# Designing a minibinder against a bacterial CBS domain-containing protein

Target sequence: MLVKDFMKTEFRTVAEAMPIPELAKLFITEKEEGYPVVNAHQEIVGFVTVRDLLQAFLPNYIRNISDFFDYSDNFGYLEIFYMRGRGNLFIVEDIMNYNVLAISGEASLTKALVIMFLNKINTLPVLRGPKILGIIRQRDIISVLFEGS

Starting minibinder: SIFKNLPDDVIKKGLEKSRGILPLPIRGPITIKLVEIISKGEDLSFEEVYEELVKVLPKDDPKYEENKKLVYEWLEKFEKVAKEELAKKAAQ

In silico complex, binder last:
Amino acid sequence: MLVKDFMKTEFRTVAEAMPIPELAKLFITEKEEGYPVVNAHQEIVGFVTVRDLLQAFLPNYIRNISDFFDYSDNFGYLEIFYMRGRGNLFIVEDIMNYNVLAISGEASLTKALVIMFLNKINTLPVLRGPKILGIIRQRDIISVLFEGS
Amino acid sequence: SIFKNLPDDVIKKGLEKSRGILPLPIRGPITIKLVEIISKGEDLSFEEVYEELVKVLPKDDPKYEENKKLVYEWLEKFEKVAKEELAKKAAQ
Repeated sequence: MLVKDFMKTEFRTVAEAMPIPELAKLFITEKEEGYPVVNAHQEIVGFVTVRDLLQAFLPNYIRNISDFFDYSDNFGYLEIFYMRGRGNLFIVEDIMNYNVLAISGEASLTKALVIMFLNKINTLPVLRGPKILGIIRQRDIISVLFEGS
Repeated sequence: SIFKNLPDDVIKKGLEKSRGILPLPIRGPITIKLVEIISKGEDLSFEEVYEELVKVLPKDDPKYEENKKLVYEWLEKFEKVAKEELAKKAAQ
């Protein structure tokens, strides 16, 4: 079973210059976990996730969450919004991951799964050189194993 | 210091005019940290802001010392542009 046979070929990319409020709207409306980031030539230059967005614009205590687990109902009540309304000062390039983990369409599904587990990620861009052919997700692998049978 | 009371339009102009000094991938994290510092409203000196920004840099990067110098140069440029923009607003 090869990645190219089970990857999704309909997927969204985002421009590196996309304003952060626009990215946030996409995450809210499309329920995607992440997007490949492309330049003007549709070449991959990065990958951006909901986690990247949250970590970039939330207070430092959210980034080090173990320091703030006090188990009270009012946990995280204050200071979460220091950056509120200032997302418009930034673009996707400012928060994206530059070291994109990716896979060949010729790779096995098992290789895709191992990469995802070892790196604690659930989505891989499928590349041929700098061009994106598709997206393979952990849920696509679940579908092969359990829903297809 | 000027970092306490910057309007968003002044911040935006400062970031635009200084952007090229910082290399990728540190540009985003450093600029976001500066705006976080401004948003907290603490009255920090130029040097205090610089020291907080340097904490964002990966210390194991072979370019760590070079990046520290570029952050300092970038912050100087940002401050200069911000002061010029504030002066323009005061003259209107």

All structures and binding effects described here are model predictions, and experiments might show something different.

## Trial 1: R19M + I32M

R19M + I32M scores far below the parent sequence, which at this point is the starting design. In the parent's first helix, R19 forms salt bridges with target E93 and D94 and packs against target I91. In its second helix, I32 rests on target F90. Methionine removes the charge at one site and replaces a compact, branched side chain with a flexible one at the other. The variant has no reliably predicted binding mode, and either substitution could be responsible.

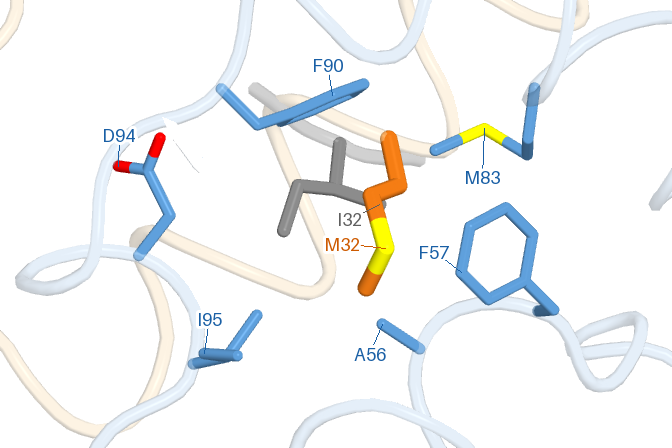
I32M near target A56, M83 and F90, with the old side chain in gray, the new one in orange and target residues in blue. Each close-up shows one of several predicted models, with close polar atoms joined by dashes; the description keeps to bonds found in a majority of the models.

## Trial 2: L24I + P29M + E36P

With L24I + P29M + E36P, the design scores level with the parent sequence and is not kept. I24 still packs against target Y98 but no longer against E93, while position 29 only grazes the target with either residue. P36 meets target Y82, although proline generally suits a helix poorly. Binder L15 settles against target L89 and F90, and R19 loses its salt bridge to target E93. These gains and losses may cancel.

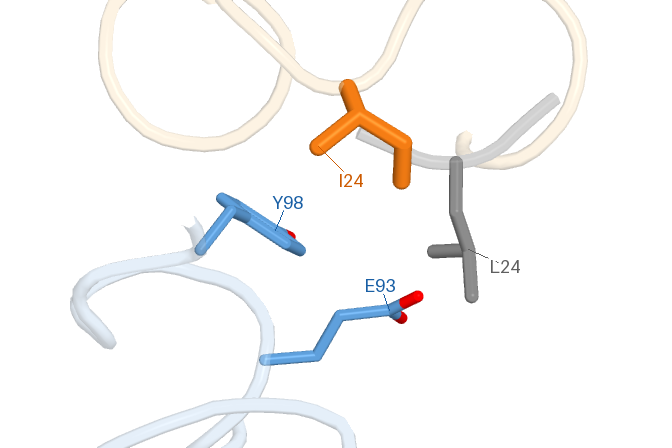
L24I beside target E93 and Y98.

## Trial 3: I32T

I32T scores below the parent sequence. Threonine keeps isoleucine's branched shape, but it is smaller and presents a hydroxyl to the nonpolar ring of target F90. The binder's placement becomes uncertain, which suggests that this site needs hydrocarbon.

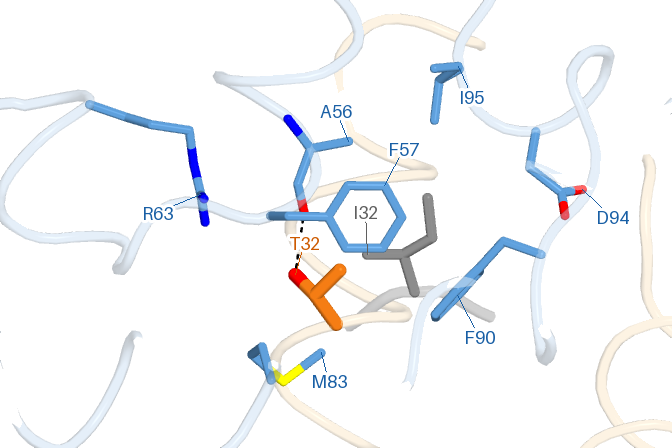
I32T among target residues including A56, F90 and I95.

## Trial 4: S39D

The S39D variant also scores below its parent. In the second helix, serine's hydrogen bond to target R86 becomes a salt bridge, and L15 and R19 gain contacts with target L89. However, V35 comes away from target M83, and R19 loses its pairing with target E93. The new charge pair apparently does not make up for these disturbances.

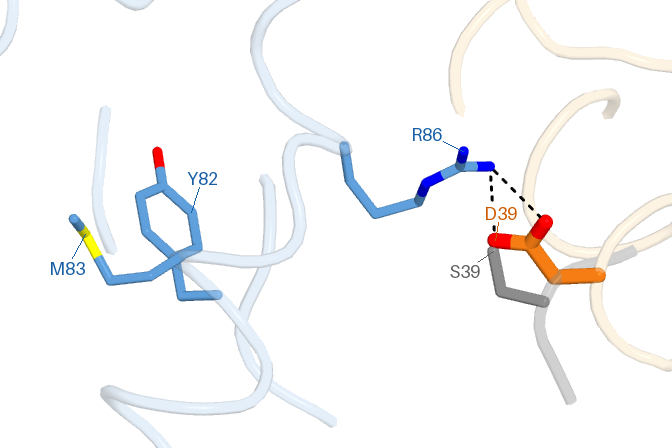
S39D with target Y82, M83 and R86.

## Trial 5: P25V + T31Y + V35M

Together, P25V + T31Y + V35M score below the parent sequence. In the parent, P25 lies against target Y98, T31 is at the edge of target F90, and V35 nestles among target M83, L89 and F90. The variant cannot be placed with confidence. Larger side chains at 31 and 35 may crowd this hydrophobic patch, but their effects cannot be separated from the loss of proline.

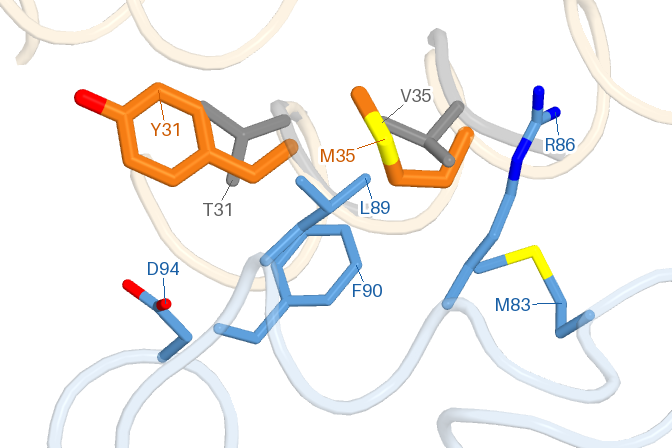
V35M and T31Y near target M83, L89 and F90, with the variant superimposed on the parent's pose.

## Trial 6: E36K

E36K scores above the parent sequence and becomes the new parent. Glutamate at this second-helix position only brushes target M83. Lysine packs against target F57 and M83 and hydrogen-bonds to target N60 and the backbone of A56 and L58. Both parts of lysine probably help: its long hydrocarbon stem covers nonpolar surface, and its amino group donates hydrogen bonds to backbone carbonyls, which glutamate cannot do.

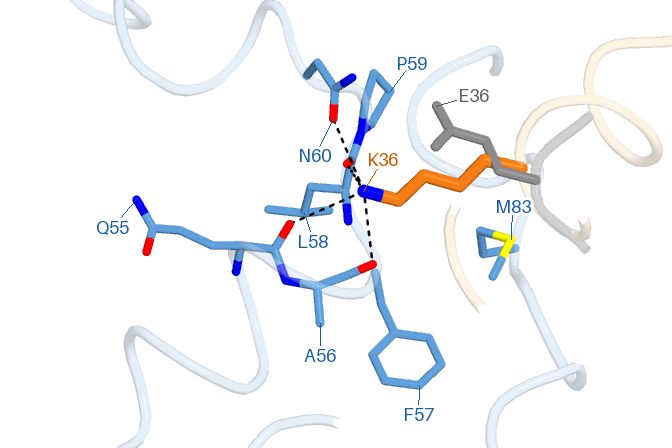
E36K beside target A56, F57, L58, N60 and M83.

## Trial 7: G14A + L15F

The pair G14A + L15F scores above the E36K parent and is carried forward. Both positions lie in the first helix. L15 only skims target L89 and F90, whereas F15 packs against target F90. Position 14 makes no lasting target contact, but alanine generally stabilizes a helix relative to glycine. Either effect could outweigh the accompanying loss of the salt bridge from R19 to target E93.

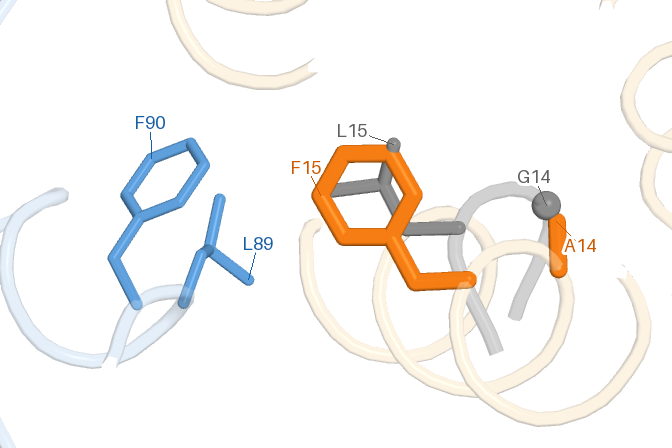
L15F and G14A with target L89 and F90.

## Trial 8: R19K + T31L + I32V

R19K + T31L + I32V scores above the parent sequence, and all three substitutions are retained. K19 gives up arginine's salt bridge to target D94, L31 remains peripheral, and V32 preserves isoleucine's packing on target A56 and F90. Binder K36 adds a hydrogen bond to the backbone of target Q55. The helix may sit more favorably, but the contacts do not show which substitution helps.

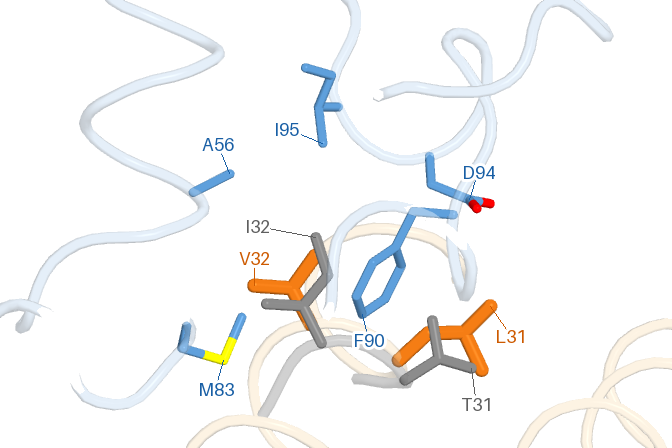
I32V and T31L near target A56, F90 and D94.

## Trial 9: L24A + K36Y

L24A + K36Y scores far below the parent sequence. The shorter A24 still touches target Y98 but loses E93. Y36 keeps the packing on target Y82 and M83, yet exchanges lysine's hydrogen-bond network for a bond to target E79. S39 gains a bond to the backbone of target Y82, while V32 leaves target A56 and the backbone of binder L6 releases target R86. The drop may reflect these combined losses rather than either substitution alone.

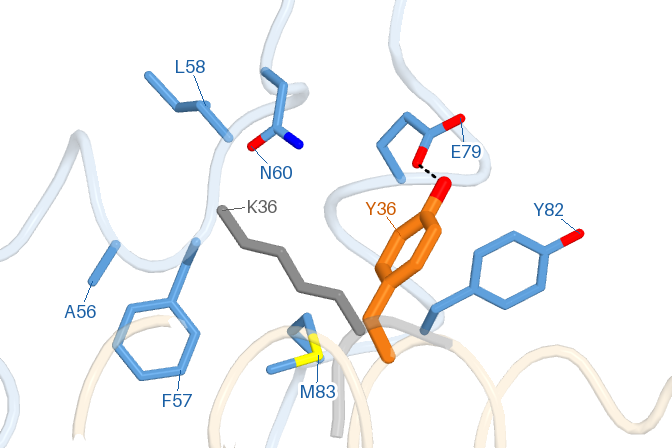
K36Y among target residues including N60, E79, Y82 and M83.

## Trial 10: K12H + F15I + V35W

Combining K12H + F15I + V35W gives a design that scores far below its parent. K12 and F15 make only light contact in this parent, whereas V35 is surrounded by target M83, R86, L89 and F90. No dependable pose emerges for the variant. Tryptophan may be too bulky for the space valine fills, although the first-helix changes could also contribute.

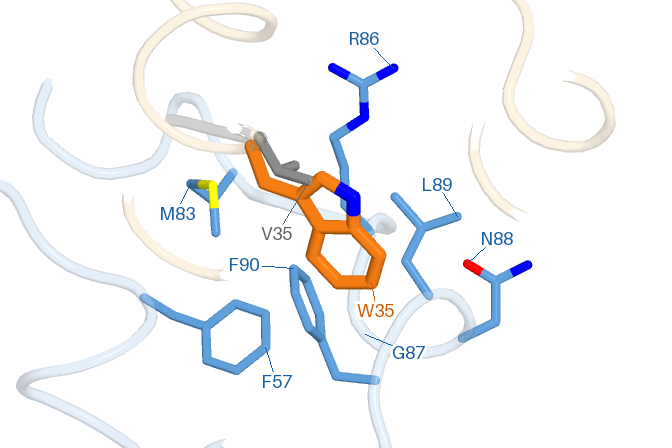
V35W near target M83, R86, L89 and F90, with the variant overlaid on the parent's pose.

## Trial 11: K33M + K36E

K33M + K36E scores far below the parent sequence. M33 packs against target N60, and E36 finds a salt bridge to target R63 and a hydrogen bond to the N60 backbone. Lost are lysine's bonds to the backbone of target Q55, A56 and L58 and its packing on target Y82 and M83. Given trial 6, the return to glutamate is the likelier cause.

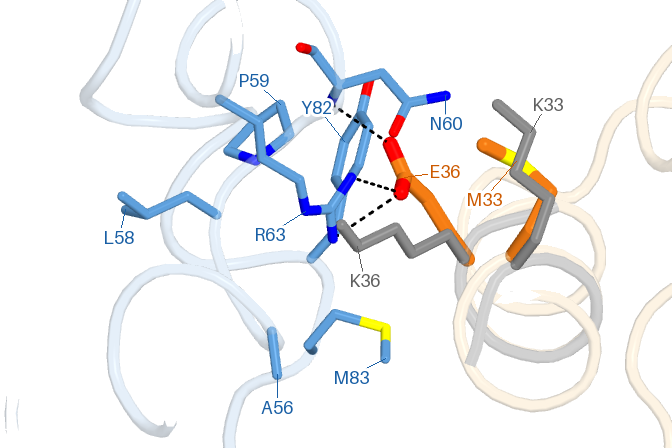
K36E and K33M near target N60, R63 and M83.

## Trial 12: V32T

On its own, V32T scores far below the parent sequence. Threonine is nearly the same size as valine and still contacts target A56 and F90, so polarity is the probable problem. K36 loses its bonds to the backbone of target Q55 and A56, and L6 its bond to target R86. A new salt bridge from K19 to target D94 and packing of L31 on target F90 do not compensate.

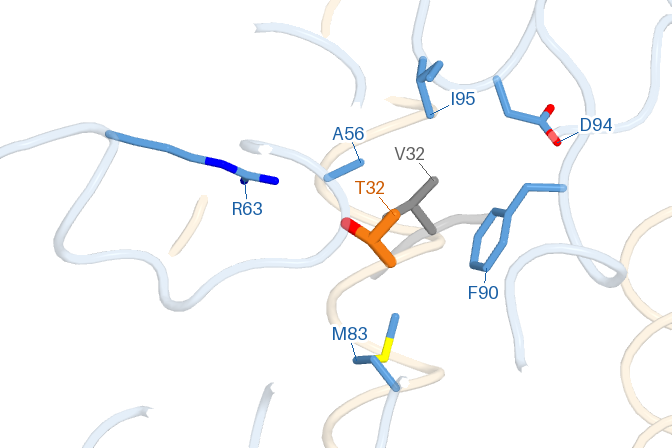
V32T with target A56, F90 and I95.

## Trial 13: K40D

The substitution K40D scores far below the parent. Lysine's stem lies against the ring of target Y82, which the short, negative aspartate does not steadily reach. The effect spreads: L6, L24 and K36 lose contacts with target R86, E93 and Q55, respectively. K40 may therefore help hold the second helix in position.

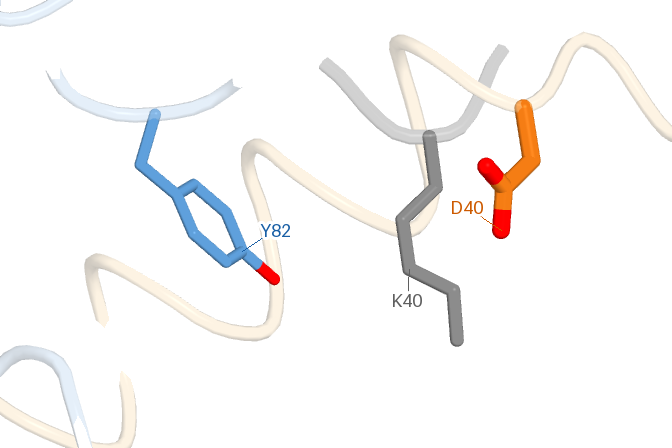
K40D beside target Y82.

## Trial 14: V32E + I38D

V32E + I38D scores far below the parent sequence and yields no trustworthy pose. I38 has only slight contact with target R86, but V32 lies against nonpolar target A56 and F90. Burying a charge there would be costly, in line with the threonine results, though D38 may also harm the binder's own fold.

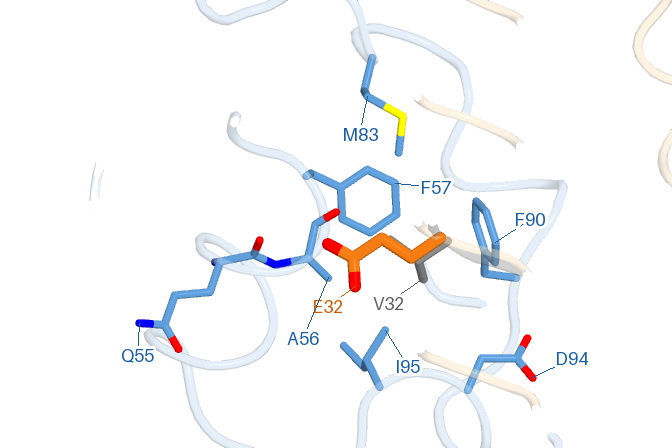
V32E near target A56, F90 and D94, with the variant superimposed on the parent's pose.

## Trial 15: K19R + G28I + K40L

With K19R + G28I + K40L, the binder scores far below its parent. R19 regains its salt bridge to target D94, and I28 packs against target A56, F57, F90, D94 and I95, where glycine made almost no contact. But the pose shifts: V32 leaves target A56, L40 fails to hold target Y82, and L6 and D8 lose contacts with target R86 and L89. Added bulk at 28 may displace the helix, although the loss of K40 is another plausible cause.

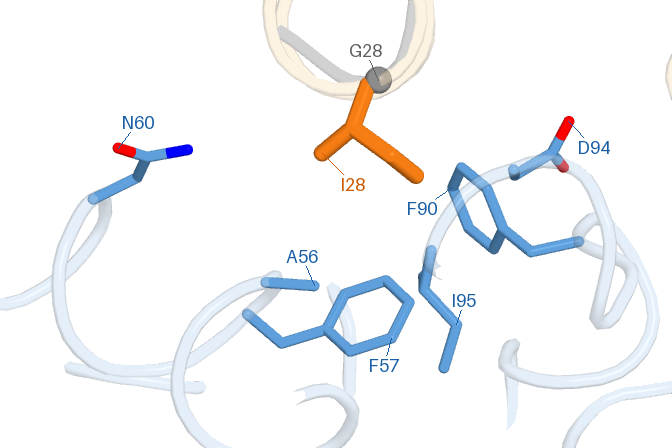
G28I among target A56, F57, F90, D94 and I95, with the parent overlaid on the new pose.

## Trial 16: V32I + K36Y

V32I + K36Y scores about the same as the parent sequence, which stays in place. Y36 lacks lysine's hydrogen bonds but retains packing on target Y82 and M83. I32 keeps target A56 and F90 and adds F57, while L31 gains packing on target F90. As in trial 9, S39 bonds to the backbone of target Y82 and L6 releases target R86. Here the extra hydrophobic contact may offset the lost bonds, so lysine is not indispensable at 36.

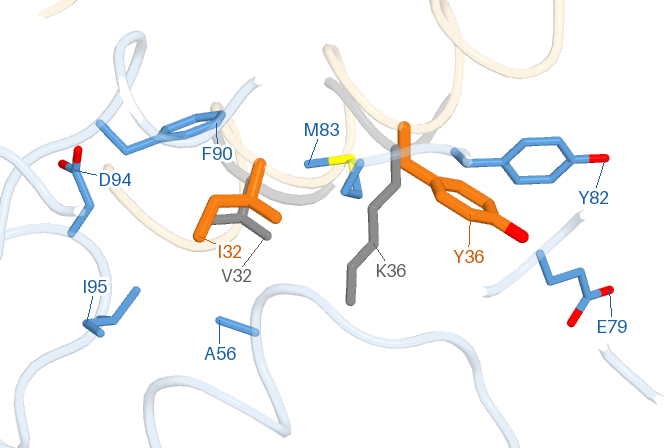
K36Y and V32I near target A56, Y82, M83 and F90.

## The final design

The best design comes from trial 8 and carries G14A + L15F + R19K + T31L + I32V + E36K. It scores far above the starting design, and its interface is predicted with confidence.

Final sequence: SIFKNLPDDVIKKAFEKSKGILPLPIRGPILVKLVKIISKGEDLSFEEVYEELVKVLPKDDPKYEENKKLVYEWLEKFEKVAKEELAKKAAQ

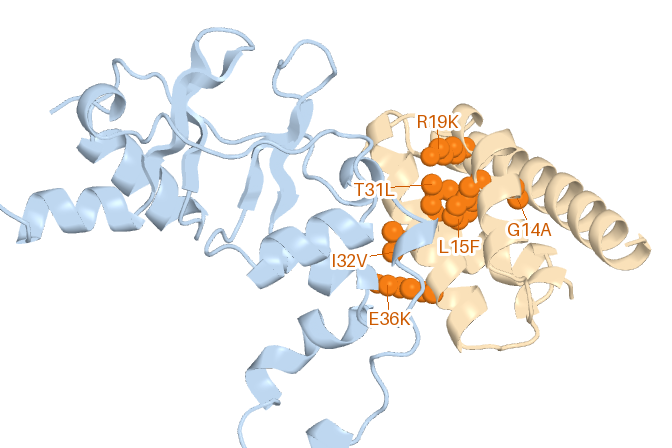
The final complex, with the target in pale blue, the binder in pale orange and side chains that differ from the start as orange spheres.

## What this target wants from a binder

The predictions favor a helix that lays compact hydrophobic side chains on target A56, M83, L89 and F90: valine or isoleucine at binder position 32, and valine at 35. At 36 they favor lysine, which packs on target Y82 and M83 while hydrogen-bonding to N60 and the backbone of Q55, A56 and L58. Tyrosine is tolerated there alongside I32. Binder S39 bonds to target R86, and K40 supplies a long stem against target Y82.

Around this center, binder L24 packs on target E93 and Y98, and R27 pairs with target E93. Near the binder's N-terminus, D8 and the L6 backbone hold target R86, while D8 and I11 cover target L89.

The predictions disfavor a polar residue at binder position 32, glutamate at 36, and aspartate at 39 or 40. Extra bulk at 28 or 35 also looks risky, though it appears only in combination with other substitutions. A new salt bridge or hydrophobic contact tends not to improve predicted binding when it disturbs the central helix.